# Designing a nanobody against an HxlR family transcriptional regulator

Target, a transcriptional regulator of the HxlR family: MLKFKGNEYSCSMELTLDIIGGKWKPLIIWHLGKKTMRFSELKKTLPNITQKMLTQQLRALEEDQLVNRFVYTQVPPKVEYSLTERGKTLLPVLSTLCEWAIGYSNSLEDN

Starting nanobody, numbered sequentially along its chain: DVQLQASGGGSVQAGGSLRLSCVASQNLDDFMSLGWYRQVPGSQRERVALIAGEYAEYAGSVEGRFTISRDNAKNSIYLQMNNLKPEDSAVYYCRALDSRIYWGQGTQVTVSS

Modelled complex:
Amino acid sequence: MLKFKGNEYSCSMELTLDIIGGKWKPLIIWHLGKKTMRFSELKKTLPNITQKMLTQQLRALEEDQLVNRFVYTQVPPKVEYSLTERGKTLLPVLSTLCEWAIGYSNSLEDN
Amino acid sequence: DVQLQASGGGSVQAGGSLRLSCVASQNLDDFMSLGWYRQVPGSQRERVALIAGEYAEYAGSVEGRFTISRDNAKNSIYLQMNNLKPEDSAVYYCRALDSRIYWGQGTQVTVSS
């Protein structure tokens, strides 16, 4: 029985989905793996995400210590997002998922 | 289409070093990840090292001996292989990943005891 943030998990995949599940969190992690981005830059890489949804996703990732939010003390304030060292450990995992998806898609086209 | 050219293979005695290079036909930031794989006859390709952005990960059998690196200005990745062992003998392939998987041509590494 895994415990995380006051919840109990009988399956580690369930914990995985609570942390990085859904359409947006893996994509956010992937894009931030390439470079540090401002909110507007990240939103452009995620077609059809609303501003409210992106804000919620980034807050959740920050709370789980996967994403840094850095506020520059200047006028006007500049806010940037990047992966934490913990967040970077997900990049090889996401690469493996992409490899699987490409292989799966190719096998269907052969028939 | 993406092209990858691997080079730097050769023969070396155990304990020696080699450096592999792989040049991509486009900017490395276009890929989610790049890596080095190796294959001995009769086996499937196995991942040796992966680099995603600047995050590197290694197979346990090469950790501490091999280092993957990238040079965006040259569209190149490298594999520095130190303290080579006979079991490191294989054909080494570079690989890039985006919406497709791209393989370079192999470069033979032979480590004699």
């Amino acid at each position: 029985m895994l415990k995380f943030k006051g919840n109990e998990y009988s399956c580690s995949m369930e914990l995985t989905l609570d942390i990085i599940g859904g359409k947006w969190k893996p994509l956010i992690i992937w894009h931030l793996g390439k470079k540090t981005m401002r909110f507007s830059e990240l939103k452009k890489t995620l077609p059809n995400i609303t501003q409210k949804m992106l804000t919620q996703q980034l807050r959740a990732l920050e709370e789980d210590q996967l994403v840094n939010r850095f506020v520059y003390t200047q006028v006007p304030p500049k806010v940037e997002y990047s992966l934490t060292e913990r967040g970077k450990t997900l990049l090889p995992v996401l690469s493996t998922l992409c490899e699987w998806a490409i292989g799966y898609s190719n096998s269907l086209e052969d028939n | 289409d993406v092209q990858l050219q691997a080079s730097g293979g050769g023969s070396v005695q155990a304990g020696g070093s080699l450096r592999l290079s792989c040049v991509a036909s486009q900017n490395l930031d276009d890929f989610m990840s790049l890596g080095w794989y190796r294959q001995v006859p009769g086996s499937q390709r196995e991942r040796v090292a992966l680099i995603a952005g600047e995050y590197a990960e290694y197979a346990g059998s090469v950790e501490g001996r091999f280092t993957i690196s990238r040079d965006n200005a040259k569209n190149s990745i490298y594999l520095q292989m130190n303290n080579l062992k006979p079991e490191d003998s294989a054909v080494y392939y570079c690989r890039a990943l985006d919406s497709r998987i791209y393989w370079g041509q192999g470069t033979q590494v032979t480590v004699s005891s």

All structures and outcomes here are computed predictions, and none has been tested by experiment.

## L97F

Problem: The binder's Leu97, in CDR3, rests against the target's Ser95 and Glu99. What happens when it becomes phenylalanine?

Solution: The mutation is computed to be unfavorable, and the starting design remains the parent. The mutant has no reliably predicted binding position. A rigid ring may fit poorly where leucine sits.

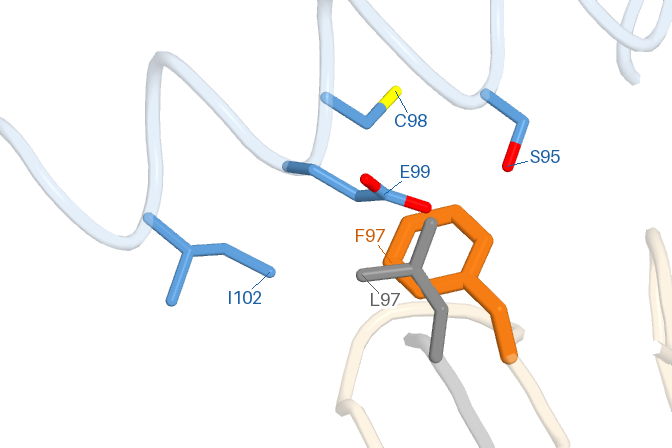
L97F near target Ser95, Cys98, Glu99 and Ile102, with the old side chain gray, the new one orange and target residues blue. In every panel, a dashed line is a polar contact in that particular model; some don't hold up in repeat predictions, and the text doesn't count them.

## L97V/D98E

Problem: Next to the binder's Leu97, Asp98 grazes the target's Ile102. Does shortening the first to valine and lengthening the second to glutamate help?

Solution: This pair is computed to be unfavorable and is dropped. Again the placement is uncertain. Valine may fall short of the target's Ser95 and Glu99, although glutamate could also be responsible.

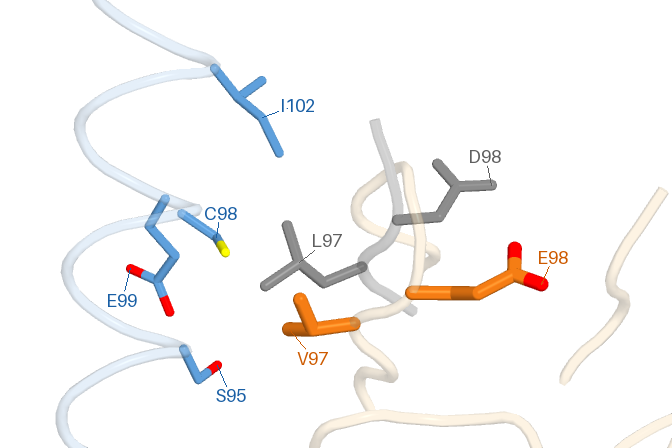
L97V/D98E near target Ser95, Cys98, Glu99 and Ile102.

## A52V/G53F

Problem: In CDR2, Ala52 contacts the target's Leu91, and Gly53 just reaches the target's Gly33. What do two larger hydrophobic residues do here?

Solution: The change is computed to be favorable, and this mutant becomes the parent. Val52 touches target Trp30 and Leu91, while Phe53 lies against target Trp30, Gly33, Lys34 and Leu91. Elsewhere, binder Leu97 trades target Ser95 for Ile102, and binder Tyr37 loses its hydrogen bond to target Glu99. Burying more nonpolar surface probably outweighs these losses, though neither mutation can be credited alone.

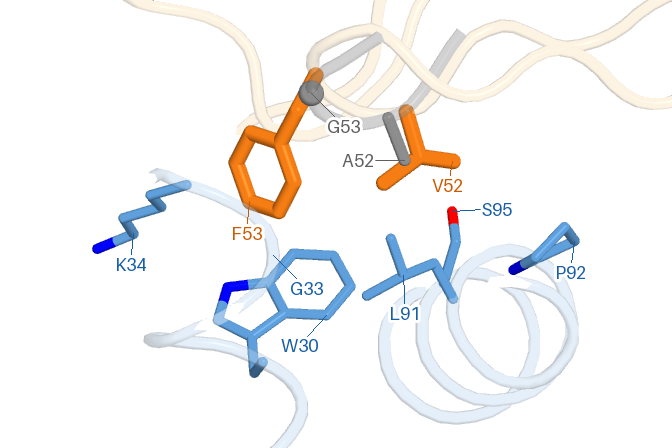
A52V/G53F near target Trp30, Gly33, Lys34, Leu91, Pro92 and Ser95.

## F53I/Y55A

Problem: The binder's Phe53 covers the patch around target Trp30, and its CDR2 neighbor Tyr55 lies on target Lys88, Thr89 and Pro92. Can isoleucine and alanine replace them?

Solution: The pair is computed to be strongly unfavorable, so the parent stays. No dependable binding arrangement emerges. Removing two rings probably strips away much of the loop's contact surface, but their shares cannot be separated.

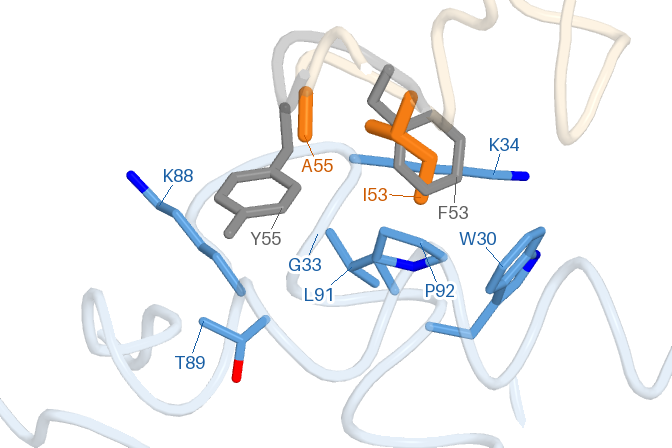
F53I/Y55A near target Trp30, Gly33, Lys34, Lys88, Thr89, Leu91 and Pro92.

## M32I/S99M

Problem: Met32 in CDR1 contacts target Trp30 and Cys98, while Ser99 in CDR3 brushes target Ile102. How do isoleucine and methionine compare?

Solution: Together they are computed to be about neutral and are not kept. Ile32 preserves both contacts, and Met99 only skims target Ile102 and Asn106, so little new surface seems to be buried.

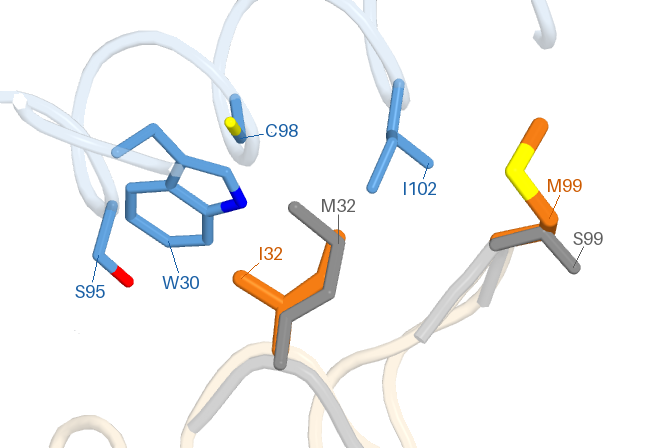
M32I/S99M near target Trp30, Ser95, Cys98 and Ile102.

## S33N/V52I

Problem: Ser33 in CDR1 hydrogen-bonds to the target's Ser95, and binder Val52 touches target Trp30 and Leu91. What if each grows a little?

Solution: The computed effect is roughly neutral, leaving the parent unchanged. Asn33 keeps the hydrogen bond, and Ile52 adds target Pro92. The target's Leu91 passes from binder Phe53 to Tyr55, which lets go of target Thr89. The gains and losses appear to cancel.

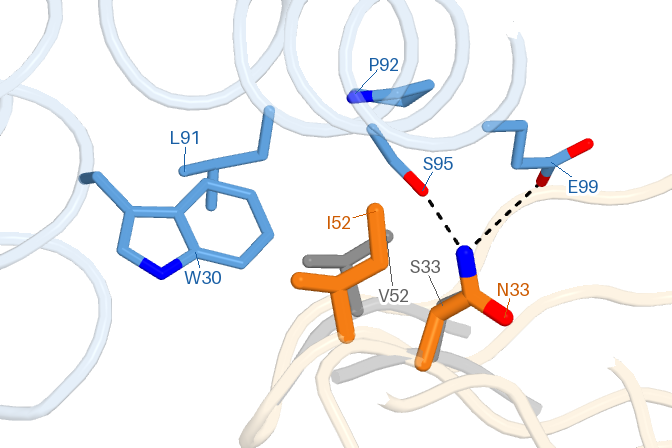
S33N/V52I near target Trp30, Leu91, Pro92, Ser95 and Glu99.

## F53H/L97W

Problem: In the parent, Phe53 meets target Trp30, Gly33, Lys34 and Leu91, and Leu97 meets target Ile102. Do histidine and tryptophan suit these places?

Solution: This mutant is computed to be strongly unfavorable and is discarded. It cannot be placed on the target with confidence. Histidine may be too polar for its patch, or tryptophan too bulky, as phenylalanine may have been at 97.

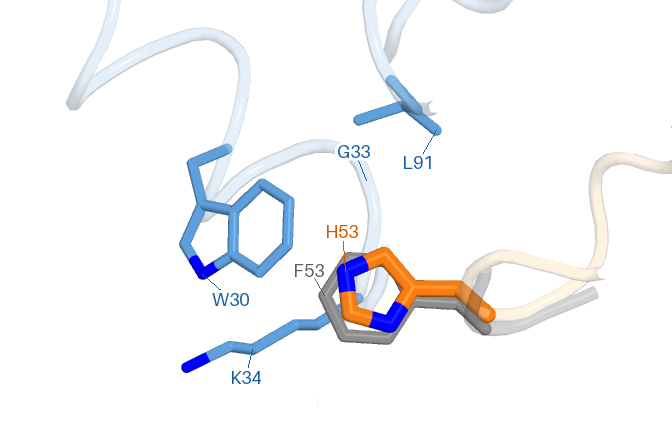
F53H near target Trp30, Gly33, Lys34 and Leu91.

## E54D/R95F

Problem: Glu54 in CDR2 has no lasting target contact, while Arg95 in CDR3 forms a salt bridge with target Glu99. What follows from changing them to aspartate and phenylalanine?

Solution: The pair is computed to be favorable, and both mutations enter the parent. Asp54 also lacks a steady contact, and Phe95 rests against target Glu99. Two binder framework residues now engage that glutamate, Tyr37 by a hydrogen bond and Arg47 by a salt bridge. The target's Cys98 passes from binder Met32 to Leu97. The ring may add packing while the framework satisfies the charge, although a contribution from Asp54 cannot be excluded.

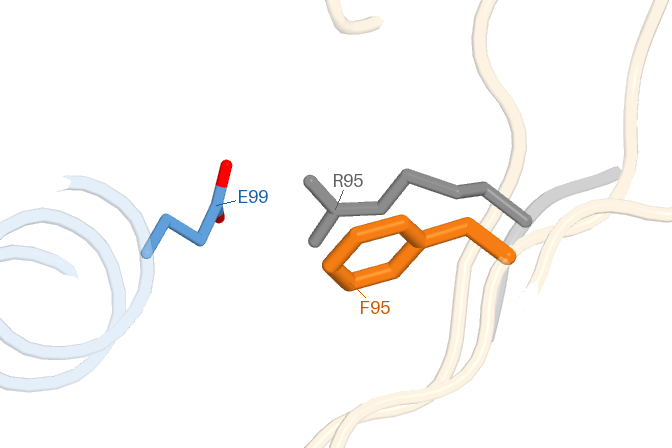
R95F near target Glu99.

## F53Q/E57L

Problem: Binder Phe53 sits on the target's Trp30 patch, and Glu57, further along CDR2, touches target Pro92. How does the design respond to glutamine and leucine?

Solution: The result is computed to be strongly unfavorable, and the parent stands. The predicted placement becomes unreliable. A polar amide probably substitutes poorly for the ring, but Leu57 may share the blame.

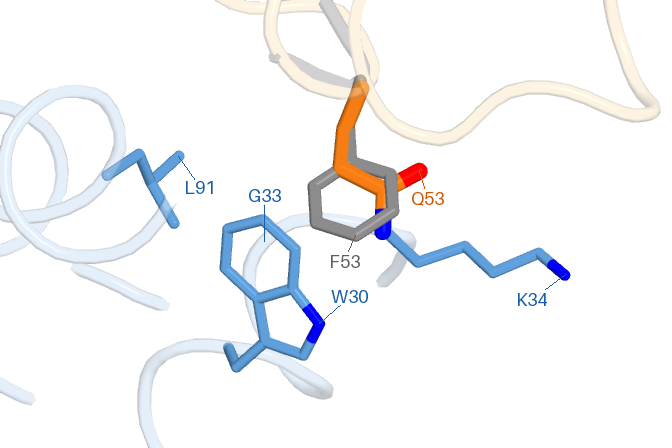
F53Q near target Trp30, Gly33, Lys34 and Leu91.

## S33K

Problem: The binder's Ser33 hydrogen-bonds to the target's Ser95, near the acidic target Glu99. What does lysine do in its place?

Solution: Lysine is computed to be strongly unfavorable and is not retained. The mutant finds no well-defined position on the target. Since serine and asparagine both make the hydrogen bond, the site probably suits a short, neutral polar group better than a long, charged one.

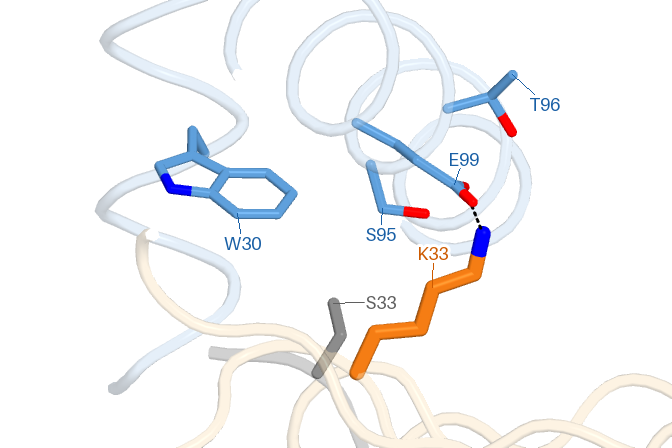
S33K near target Trp30, Ser95, Thr96 and Glu99.

## M32Y

Problem: The binder's Met32 now contacts only target Trp30. How does tyrosine fare there?

Solution: Tyrosine is computed to be favorable and is carried forward. It touches the same Trp30, while binder Leu97 loses target Cys98 and Ile102. These contacts do not explain the gain.

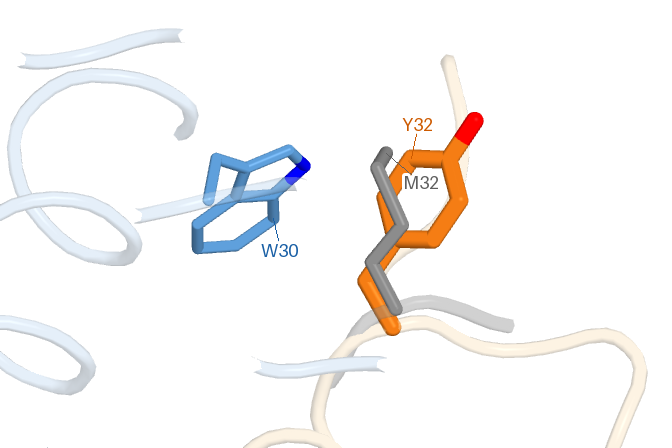
M32Y near target Trp30.

## E57Y

Problem: The binder's Glu57 leans on target Pro92. Does tyrosine make a difference here?

Solution: The mutation is computed to be about neutral, so Glu57 stays. Tyr57 keeps target Pro92 and hydrogen-bonds to the backbone of target Lys88. However, binder Val52 and Tyr55 both lose Pro92, and Tyr55 swaps target Thr89 for Leu91. The new bond seems to be offset by disturbed neighbors.

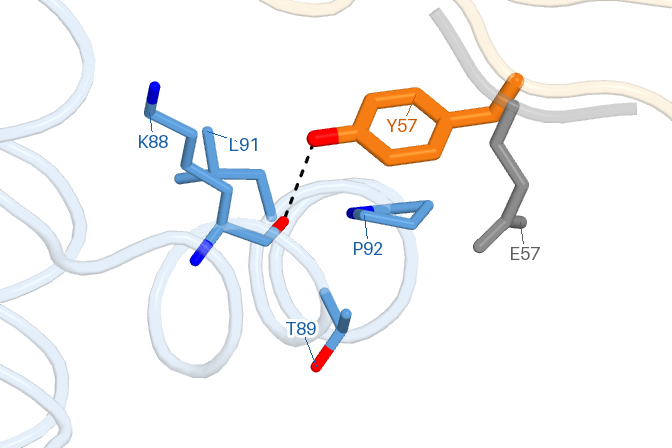
E57Y near target Lys88, Thr89, Leu91 and Pro92.

## Y32T

Problem: Binder Tyr32 lies against target Trp30. What happens with the much smaller threonine?

Solution: The computed outcome is essentially neutral, and the parent keeps tyrosine. Thr32 still touches Trp30, and binder Leu97 regains target Cys98 and Ile102. An aromatic ring therefore seems unnecessary at 32.

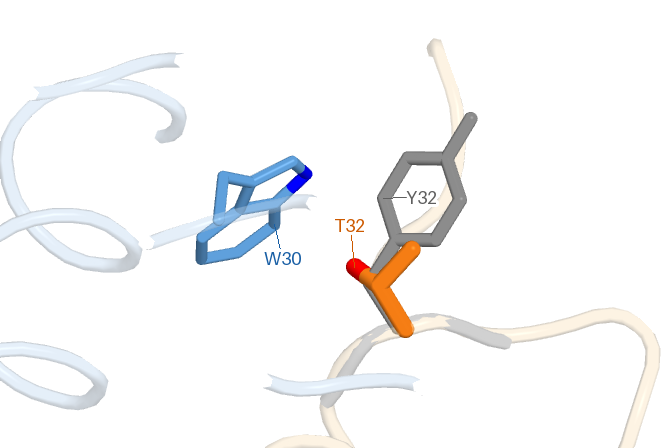
Y32T near target Trp30.

## Y55S

Problem: Binder Tyr55 spans target Lys88, Thr89 and Pro92. Can serine, which also carries a hydroxyl, do the same job?

Solution: Serine is computed to be strongly unfavorable and is set aside. It makes only glancing contact with target Lys88 and Leu91. This single mutation suggests that the ring's breadth and reach matter, consistent with the earlier mutant containing Y55A.

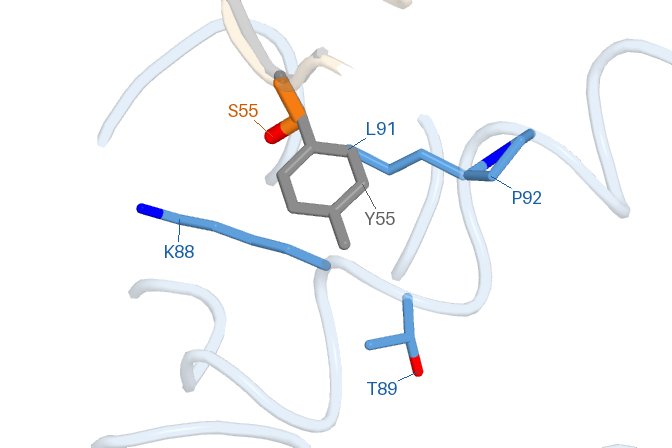
Y55S near target Lys88, Thr89, Leu91 and Pro92.

## F53L/L97M

Problem: Binder Phe53 contacts target Trp30, Gly33, Lys34 and Leu91, and binder Leu97 is back on target Ser95 and Glu99. What comes of two conservative hydrophobic swaps?

Solution: They are computed to be strongly unfavorable, and neither is kept. Leu53 misses target Leu91, and binder Leu50 loses target Pro92. Meanwhile Met97 adds target Cys98 and Ile102, and binder Val52 gains target Ser95. The added contacts may not make up for a poorer CDR2 fit, though either mutation could be the cause.

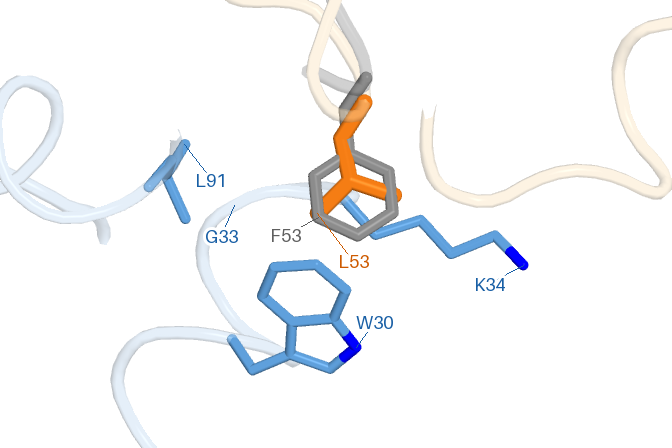
F53L near target Trp30, Gly33, Lys34 and Leu91.

## F95A

Problem: The binder's Phe95 rests on target Glu99. What happens when it is trimmed to alanine?

Solution: Alanine is computed to be unfavorable, so phenylalanine remains. Ala95 has no consistent target contact, although binder Val52 picks up target Ser95. The ring's packing thus appears to contribute in its own right.

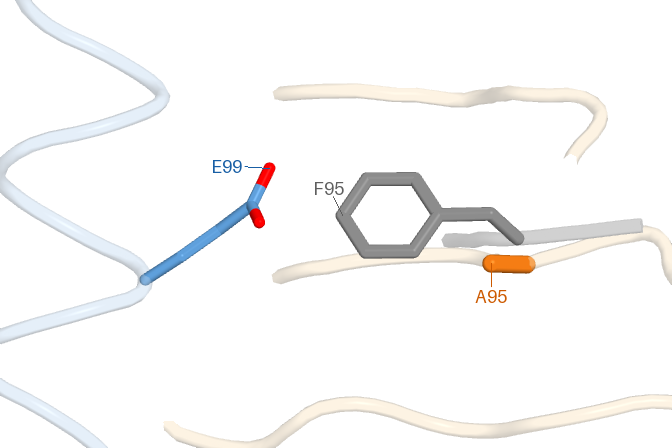
F95A near target Glu99.

## F95Y

Problem: Tyrosine would add a hydroxyl to the binder's Phe95, beside target Glu99. Does that change the outcome?

Solution: This mutant is computed to be about neutral and does not replace the parent. Tyr95 keeps the packing and hydrogen-bonds to Glu99. The bond may merely repay the cost of taking the hydroxyl out of water.

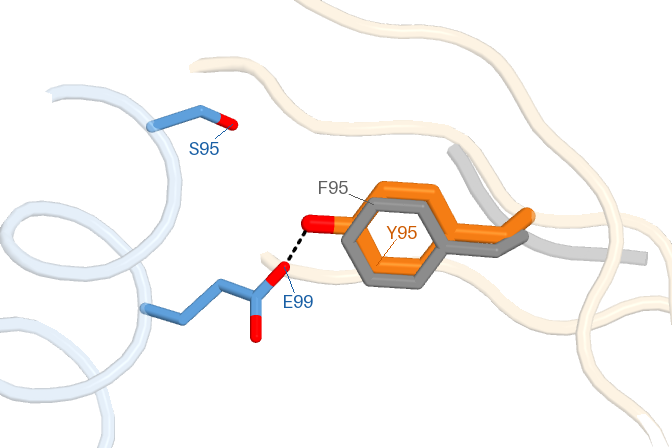
F95Y near target Ser95 and Glu99.

## What this target wants from a binder

The best design carries M32Y/A52V/G53F/E54D/R95F: DVQLQASGGGSVQAGGSLRLSCVASQNLDDFYSLGWYRQVPGSQRERVALIVFDYAEYAGSVEGRFTISRDNAKNSIYLQMNNLKPEDSAVYYCFALDSRIYWGQGTQVTVSS

It is computed to be far more favorable than the start, with moderate confidence in its predicted interface.

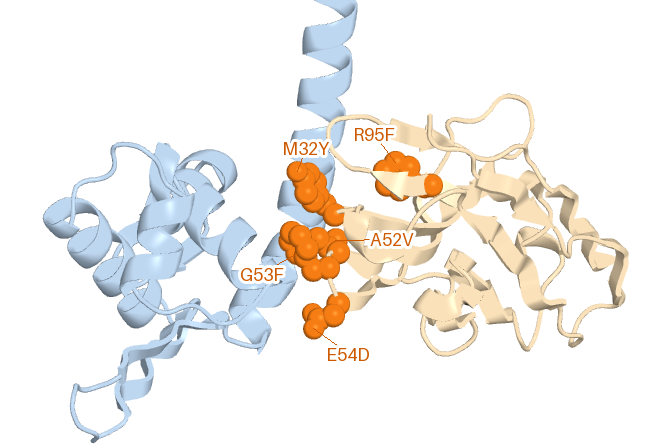
The whole final complex, with the target pale blue, the binder pale orange and side chains that differ from the start as orange spheres.

The predictions favor broad CDR2 packing on the target's helices. Binder Val52 and Phe53 cover target Trp30 and Leu91, while Tyr55 covers target Lys88, Thr89 and Pro92, with binder Leu50 and Glu57 also on that proline. Keep the ring at 55 and probably at 53, where every replacement of phenylalanine fares much worse, though always alongside another mutation.

Around target Glu99, the predictions favor phenylalanine or tyrosine at binder position 95, with framework Tyr37 and Arg47 as polar partners. Binder Leu97 and Ile101 complete this patch, and leucine is the safest choice at 97. Binder position 33 suits a small, neutral hydrogen-bonding partner for target Ser95, while 32 accepts tyrosine or threonine against target Trp30.

The predictions argue against lysine at binder position 33, small residues at 55 or 95, and aromatic bulk at 97.